# Side-chain changes in a minibinder for a bacterial ABM domain

The target was a bacterial ABM domain-containing protein.

Target sequence: MAIAVLLEVQVKPEDVDAMKAFFKEILPDTRAYEGCLGIDVYGNMDDGANLVLYERWESRPHYEKYLAWRQETGVVEKLGSMLAGPPSIRYFDPVDA

Starting binder sequence: SEADAEFDGMAQELKDLIRGFDEAVAAGDPAAIAYGQAAPFQMGKIKRHVEDNPDAPEETRRKLREAVKEYREAFKRVKERAQ

Structure prediction before any mutation:
Amino acid sequence: MAIAVLLEVQVKPEDVDAMKAFFKEILPDTRAYEGCLGIDVYGNMDDGANLVLYERWESRPHYEKYLAWRQETGVVEKLGSMLAGPPSIRYFDPVDA
Amino acid sequence: SEADAEFDGMAQELKDLIRGFDEAVAAGDPAAIAYGQAAPFQMGKIKRHVEDNPDAPEETRRKLREAVKEYREAFKRVKERAQ
């Protein structure tokens, strides 16, 4: 059953534009990765340095394999270099509503 | 100095992550996976801070480099266990 993954980041103010550009660079490969069903990026209207990625994946193991690949290729460390604090990654099952 | 405090704080955060990982592994706690997921983000943050603060005292920078080395060794254990 498909799941949602919410990746929330607080970006260093000076790096917001660079972070958005980096997402534009890397997310096509994410969307093409096995098990990815789509990703949308949202900015907090009250804090432009706060971004949320709303991701849909076939399963949590699919996402975790993808994340491991990004860790091995250095992308996660590059994302971390632009953050003001720790990221939040949360996993959600669909709820019938 | 303010820069010194930030370096000390980051080194302590990294030591805390290593301790949390080792404790979770010893307990058979699935939280070990979450530590493995979070740690590379923290490494990126630390590397950037070092690059941005070239004037920090050498001893402060050395402490952080030592903590980074310890983290990398621990992260190998995380990767090996995940396999």
């Amino acid at each position: 059953m498909a799941i949602a993954v919410l990746l929330e980041v607080q970006v260093k103010p000076e790096d917001v534009d660079a972070m958005k550009a980096f997402f534009k660079e890397i997310l096509p490969d994410t969307r093409a990765y096995e098990g990815c069903l789509g990703i949308d990026v949202y900015g907090n209207m009250d804090d432009g340095a706060n971004l949320v990625l709303y991701e849909r994946w076939e399963s949590r193991p699919h996402y975790e394999k993808y994340l491991a690949w990004r860790q091995e290729t250095g992308v996660v460390e590059k994302l971390g270099s632009m953050l003001a604090g720790p990221p939040s990654i949360r996993y959600f099952d669909p709820v019938d509503a | 100095s303010e820069a010194d405090a930030e370096f000390d704080g980051m080194a302590q955060e990294l030591k805390d992550l290593i301790r949390g990982f080792d404790e979770a592994v010893a307990a058979g706690d699935p939280a070990a996976i979450a530590y493995g997921q979070a740690a590379p983000f923290q490494m990126g943050k630390i590397k950037r801070h070092v690059e941005d603060n070239p004037d920090a005292p050498e001893e402060t920078r050395r402490k952080l480099r030592e903590a980074v080395k310890e983290y990398r060794e621990a992260f190998k254990r995380v990767k090996e266990r995940a396999q």

Every structure and outcome here reflects how a prediction model saw the interface, and none was measured in a lab.

## p.Phe75Met

The first mutant, p.Phe75Met in the binder's third helix, scored far above the starting design. Phe75 had only grazed target Gln71, and methionine made no steady target contact. Elsewhere, binder Phe41 gained packing against target Leu83, and binder Tyr71 against target Glu77, so the more flexible side chain may have let its neighbours settle. This mutant became the reference, the best design so far and the basis for further changes.

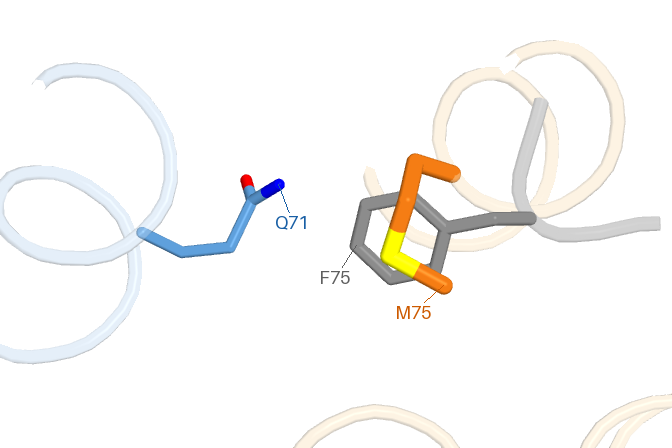
The p.Phe75Met change beside target Gln71, with the old side chain in gray, the new one in orange and the target residue in blue. Throughout, dashed lines are the polar contacts of just the one model drawn; the text follows the consensus of the predictions, so the two can differ.

## p.Arg48Glu

In helix 2, p.Arg48Glu gave a far poorer predicted binder. Arg48 had formed a salt bridge with target Asp15, packed against Ser81 and hydrogen-bonded to that serine's backbone. With glutamate, the binder could not be placed confidently. Pairing with the target's acid apparently mattered more than relieving arginine's repulsion from nearby target Lys12.

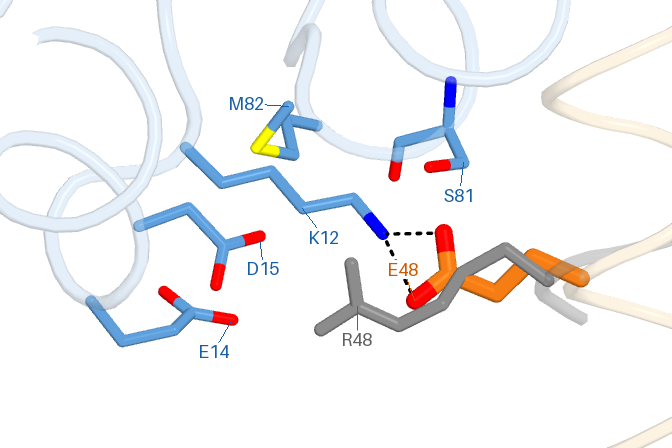
The p.Arg48Glu change with target Lys12, Glu14, Asp15 and Ser81.

## p.Pro40Tyr and p.Arg48His

Combining p.Pro40Tyr and p.Arg48His in helix 2 produced a mutant that scored far below the reference. No reliable complex emerged. Tyrosine may have been too large for proline's place against target Gln71 and Val76, while histidine is short and mostly uncharged, an unlikely partner for target Asp15. Either change could have been responsible.

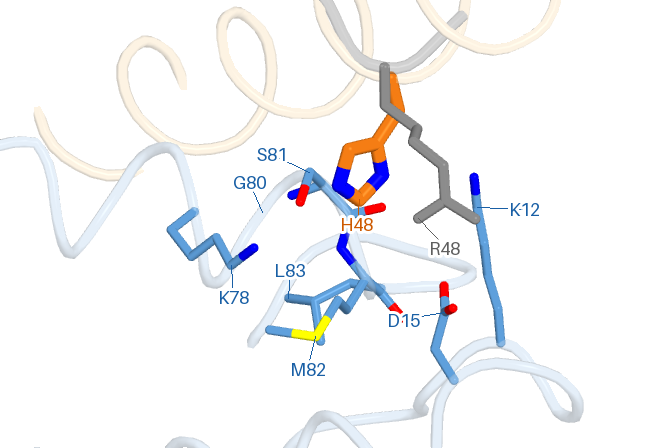
The p.Arg48His change, laid onto the reference pose, near target Lys12, Asp15 and Ser81.

## p.Gln37Val and p.Lys45Leu

With p.Gln37Val and p.Lys45Leu, both in helix 2, the design was expected to be a much weaker binder. Gln37 had rested against target Leu67 and made a hydrogen bond to Tyr91, which valine's side chain cannot do. Lys45 had only skimmed the target. The mutant's position was uncertain, and the two effects could not be separated.

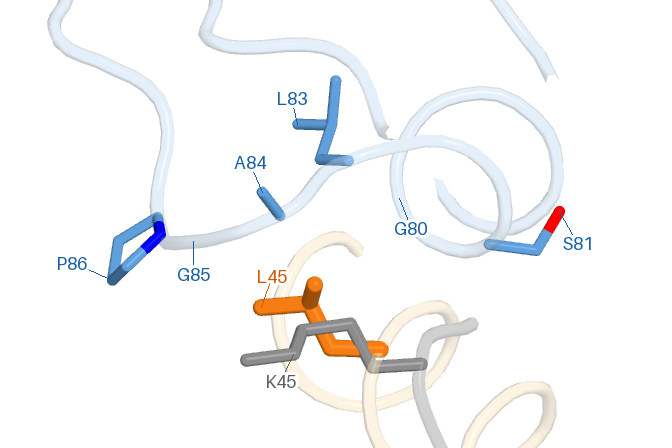
The p.Lys45Leu change beside target Gly80, Leu83, Gly85 and Pro86.

## p.Ile33Arg and p.Arg48Lys

The helix 2 pair p.Ile33Arg and p.Arg48Lys scored far below the reference. Arg33 kept isoleucine's packing against target Glu64 and added a salt bridge to it. Lys48 still touched target Ser81, but lost the backbone hydrogen bond and the bridge to Asp15. The packing gained with Met75 also disappeared. Positive charge alone may not suffice at position 48, although this pair did not isolate it.

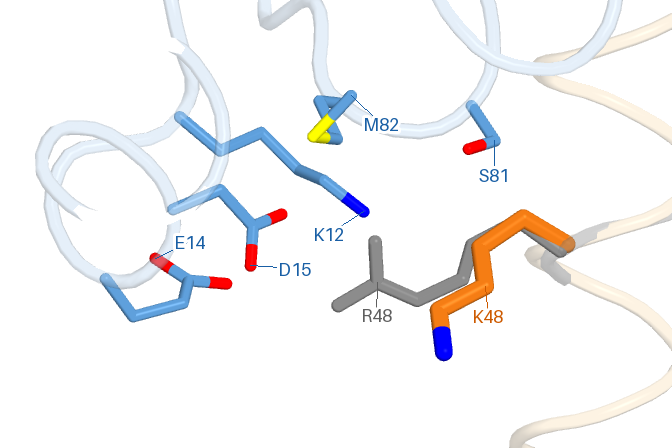
The p.Arg48Lys change with target Glu14, Asp15 and Ser81.

## p.Phe41Leu

A poorer predicted binder resulted from p.Phe41Leu in helix 2. Phenylalanine had lain across a hydrophobic patch of target Val76, Leu79, Gly80, Leu83 and Pro87. The replacement no longer reached Leu79 or Leu83, suggesting that it had suitable chemistry but too little bulk.

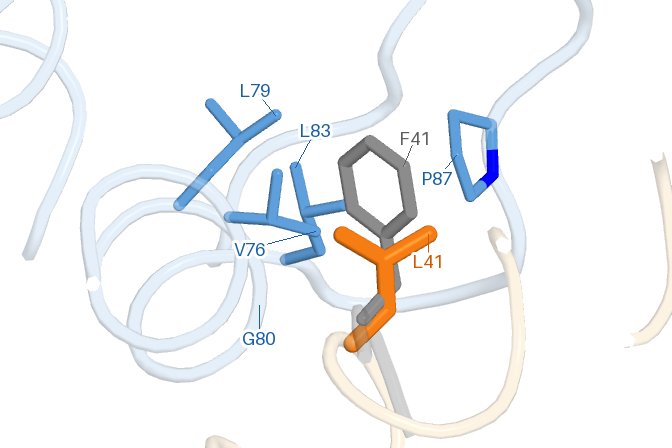
The p.Phe41Leu change among target Val76, Leu79, Leu83 and Pro87.

## p.Lys45Met

The mutant carrying p.Lys45Met in helix 2 was expected to be a stronger binder. Where lysine had merely brushed the surface, methionine packed against target Gly80, Leu83, Gly85 and Pro86. A flexible, uncharged chain probably suited this nonpolar stretch, where a target helix gives way to a loop. Binder Phe41 also traded target Leu83 for Ile89, and binder Gln37 gained packing and a backbone hydrogen bond at target Glu64. Met45 joined Met75 in the reference.

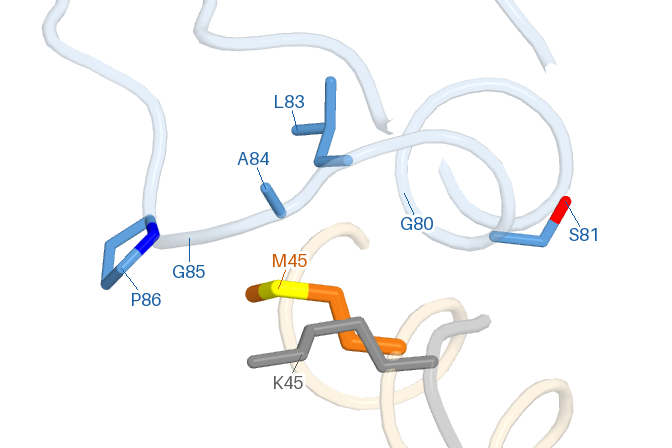
The p.Lys45Met change beside target Gly80, Leu83, Gly85 and Pro86.

## p.Phe41Gln

Against the updated reference, p.Phe41Gln was a far poorer predicted binder. Glutamine retained target Val76 and Pro87 but lost Leu79 and Ile89. Binder Gln37 also let go of target Glu64, and binder Lys79 of target Glu72. A polar amide was presumably a poor substitute for a ring on this oily surface.

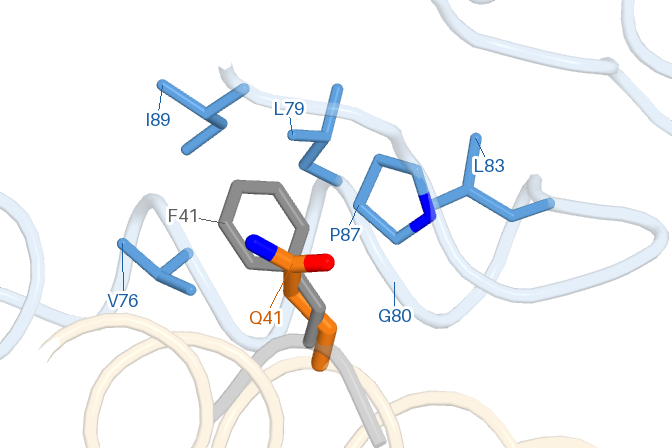
The p.Phe41Gln change among target Val76, Leu79, Pro87 and Ile89.

## p.Ala67Ile

In helix 3, p.Ala67Ile scored about level with the reference and was not kept. Neither side chain had a lasting contact with the target. Binder Gln37 switched from target Glu64 to a hydrogen bond with Tyr91, and binder Phe41 lost target Ile89, apparently with little net effect.

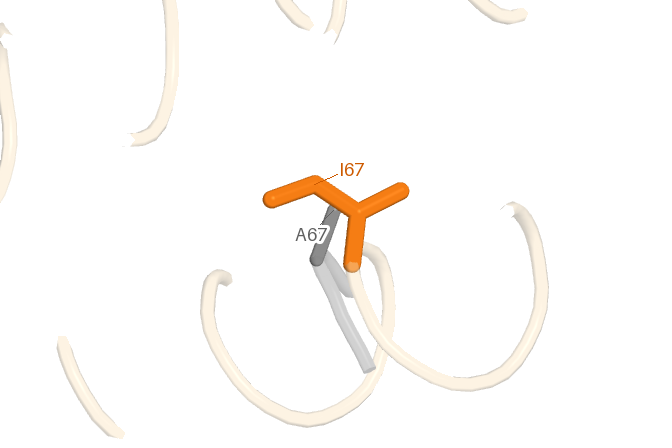
The p.Ala67Ile change, with no target residue near enough to draw.

## p.Gly44Thr and p.Arg48Tyr

Together, p.Gly44Thr and p.Arg48Tyr in helix 2 were expected to make a much weaker binder. In the reference, Arg48 now bridged both Glu14 and Asp15 of the target, a role neutral tyrosine cannot fill. Threonine added bulk where Gly44 had lightly touched the target's helix. No dependable binding arrangement was found, and either change might explain that.

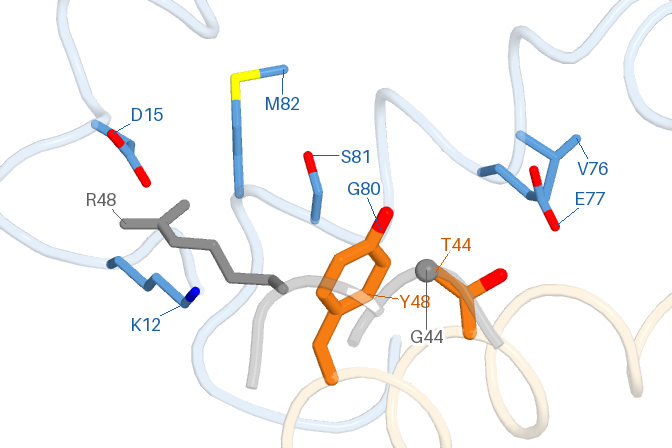
The p.Gly44Thr and p.Arg48Tyr changes with target Asp15, Glu77, Gly80 and Ser81.

## p.Met43Arg

The helix 2 mutant p.Met43Arg scored far below the reference. Methionine's packing against target Glu77 gave way to a salt bridge, while binder Ile33 and Gln37 lost their packing against target Glu64, though Gln37 made new hydrogen bonds. An attractive charge pair did not guarantee a better prediction, perhaps because binder Lys47 already offered Glu77 a partner.

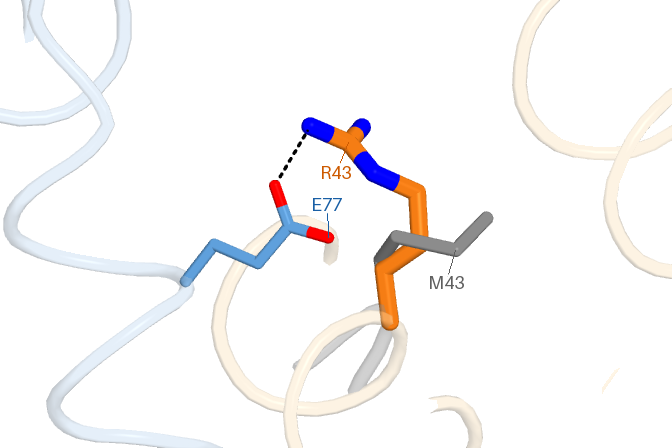
The p.Met43Arg change next to target Glu77.

## p.Met43Ile

At the same position, p.Met43Ile gave a far poorer predicted binder. Isoleucine lay against target Glu77 as methionine had, and the shifts elsewhere matched those of the neutral p.Ala67Ile mutant. The contacts did not explain the drop.

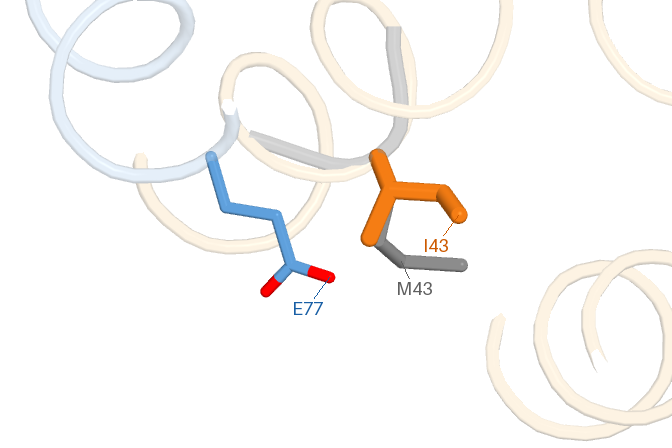
The p.Met43Ile change next to target Glu77.

## p.Gly44Leu

On its own, p.Gly44Leu was expected to yield a much weaker binder. Glycine had sat just within reach of target Glu77, Gly80 and Ser81, and with leucine the model found no convincing fit. The two helices probably approached too closely here to admit a bulky side chain.

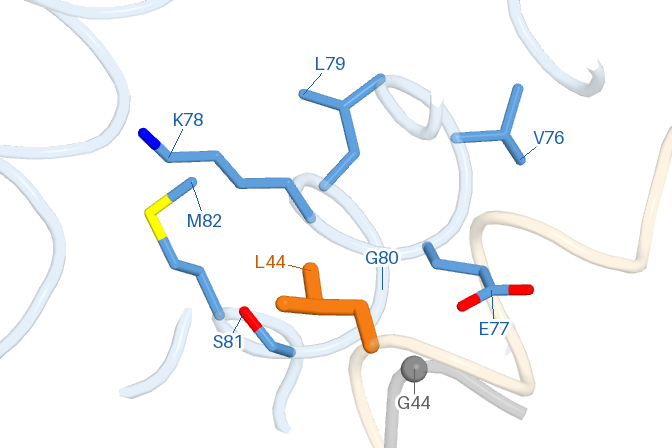
The p.Gly44Leu change, laid onto the reference pose, against target Glu77, Gly80 and Ser81.

## p.Met43Leu

With p.Met43Leu, the design scored far below the reference. Leucine preserved the packing against target Glu77, so the contacts again offered no clear cause. One reading of all three replacements is that position 43 favored a chain both unbranched and uncharged.

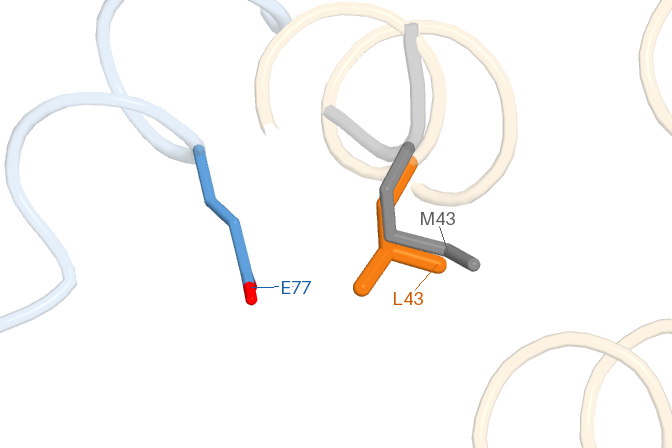
The p.Met43Leu change next to target Glu77.

## p.Phe41Trp and p.Ala82Lys

Pairing p.Phe41Trp in helix 2 with p.Ala82Lys in helix 3 made a far poorer predicted binder. The complex could not be modelled with confidence. Tryptophan may have overfilled phenylalanine's site among target Val76, Leu79, Pro87 and Ile89. Ala82 had hardly reached target Ala68, but an effect of the lysine could not be excluded.

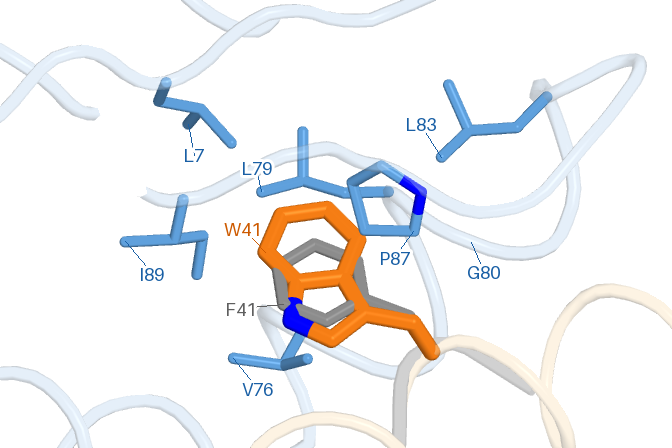
The p.Phe41Trp change among target Val76, Leu79, Pro87 and Ile89.

## p.Met75Leu

Back in helix 3, p.Met75Leu scored far below the reference. Met75 by now rested against target Gln71, whereas leucine had no stable target contact. Methionine's reach and flexibility may have fitted this spot better than either branched leucine or the original rigid ring.

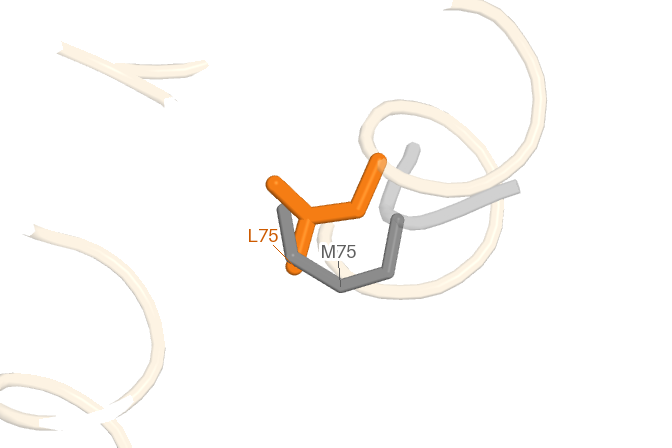
The p.Met75Leu change, with the old binder laid onto the new pose and no target residue near enough to draw.

## p.Met45Glu

The p.Met45Glu mutant was expected to be a much weaker binder. Methionine had covered target Gly80, Leu83, Gly85 and Pro86, and glutamate left the binder without a trustworthy placement. Like lysine before it, a charged residue seemed ill suited to this nonpolar surface.

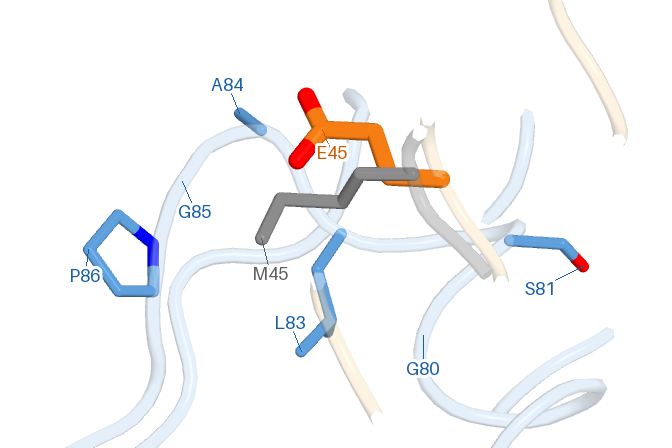
The p.Met45Glu change beside target Gly80, Leu83, Gly85 and Pro86.

## p.Ala67Ile and p.Ala82Arg

Combining p.Ala67Ile and p.Ala82Arg in helix 3 gave a better predicted binder. Ile67 still made no steady target contact. Arg82 turned alanine's faint touch on target Ala68 into packing, hydrogen-bonded to target Gln71 and formed a salt bridge with target Glu72. Since p.Ala67Ile alone had been neutral, the long, positive arginine was the likely source of the gain. Both changes entered the reference.

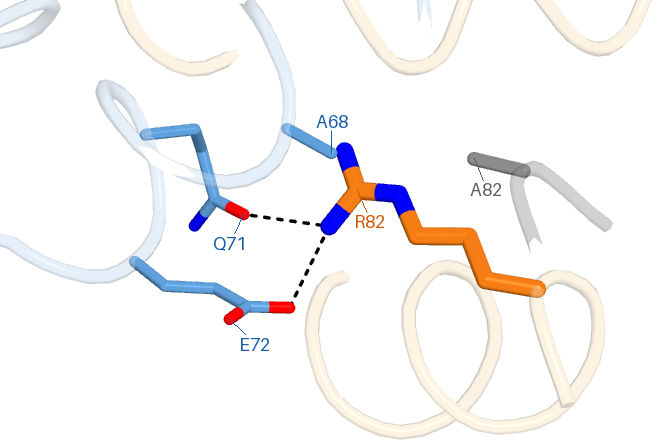
The p.Ala82Arg change with target Ala68, Gln71 and Glu72.

## p.Pro40Lys

In helix 2, p.Pro40Lys scored far below the new reference. Proline had nestled against target Gln71 and Val76, and with lysine no confident docking emerged. Despite the target's acids nearby, this site seemed to prefer a compact residue, consistent with the earlier mutant containing Tyr40.

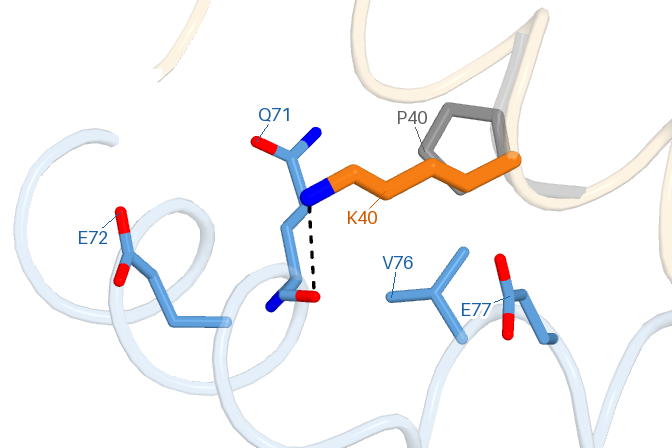
The p.Pro40Lys change with target Gln71, Glu72, Val76 and Glu77.

## The resulting design

The best design carried p.Lys45Met, p.Ala67Ile, p.Phe75Met and p.Ala82Arg. It scored far above the start, and its interface was predicted with confidence.

Final binder sequence: SEADAEFDGMAQELKDLIRGFDEAVAAGDPAAIAYGQAAPFQMGMIKRHVEDNPDAPEETRRKLREIVKEYREAMKRVKERRQ

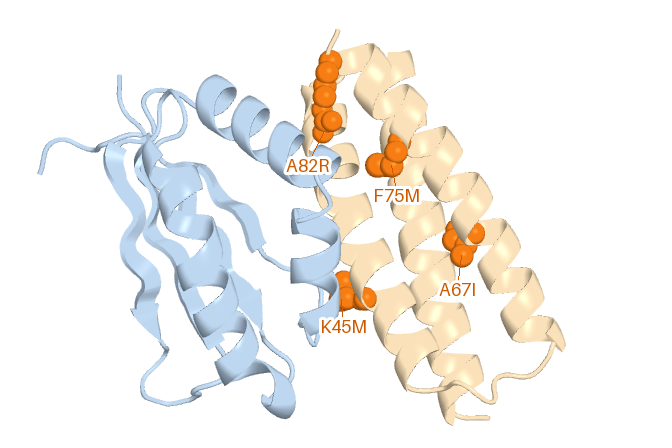
The whole final complex, with the target in pale blue, the binder in pale orange and the side chains that differ from the start as orange spheres.

## What this target wants from a binder

The predictions favored a closely fitted, nonpolar centre on binder helix 2. That meant compact Pro40 against target Gln71 and Val76, the Phe41 ring on the patch around target Leu79 and Pro87, and flexible Met45 beside target Leu83 and Gly85. Tiny Gly44 probably allowed the helices to meet.

Polar contacts surrounded that centre. Arginine was favored at binder position 48, facing target Glu14, Asp15 and Ser81, and at position 82, facing target Gln71 and Glu72. Binder Gln37 hydrogen-bonded to target Tyr91, and binder Lys47 and Tyr71 engaged target Glu77, though none of these three was tested alone. Methionine was preferred at binder positions 43 and 75, even though neither kept a steady target contact in the final model.

The predictions argued against large side chains at binder positions 40 and 44, smaller or polar ones at 41, charge at 45, an acid at 48, and treating leucine as interchangeable with methionine at 43 or 75.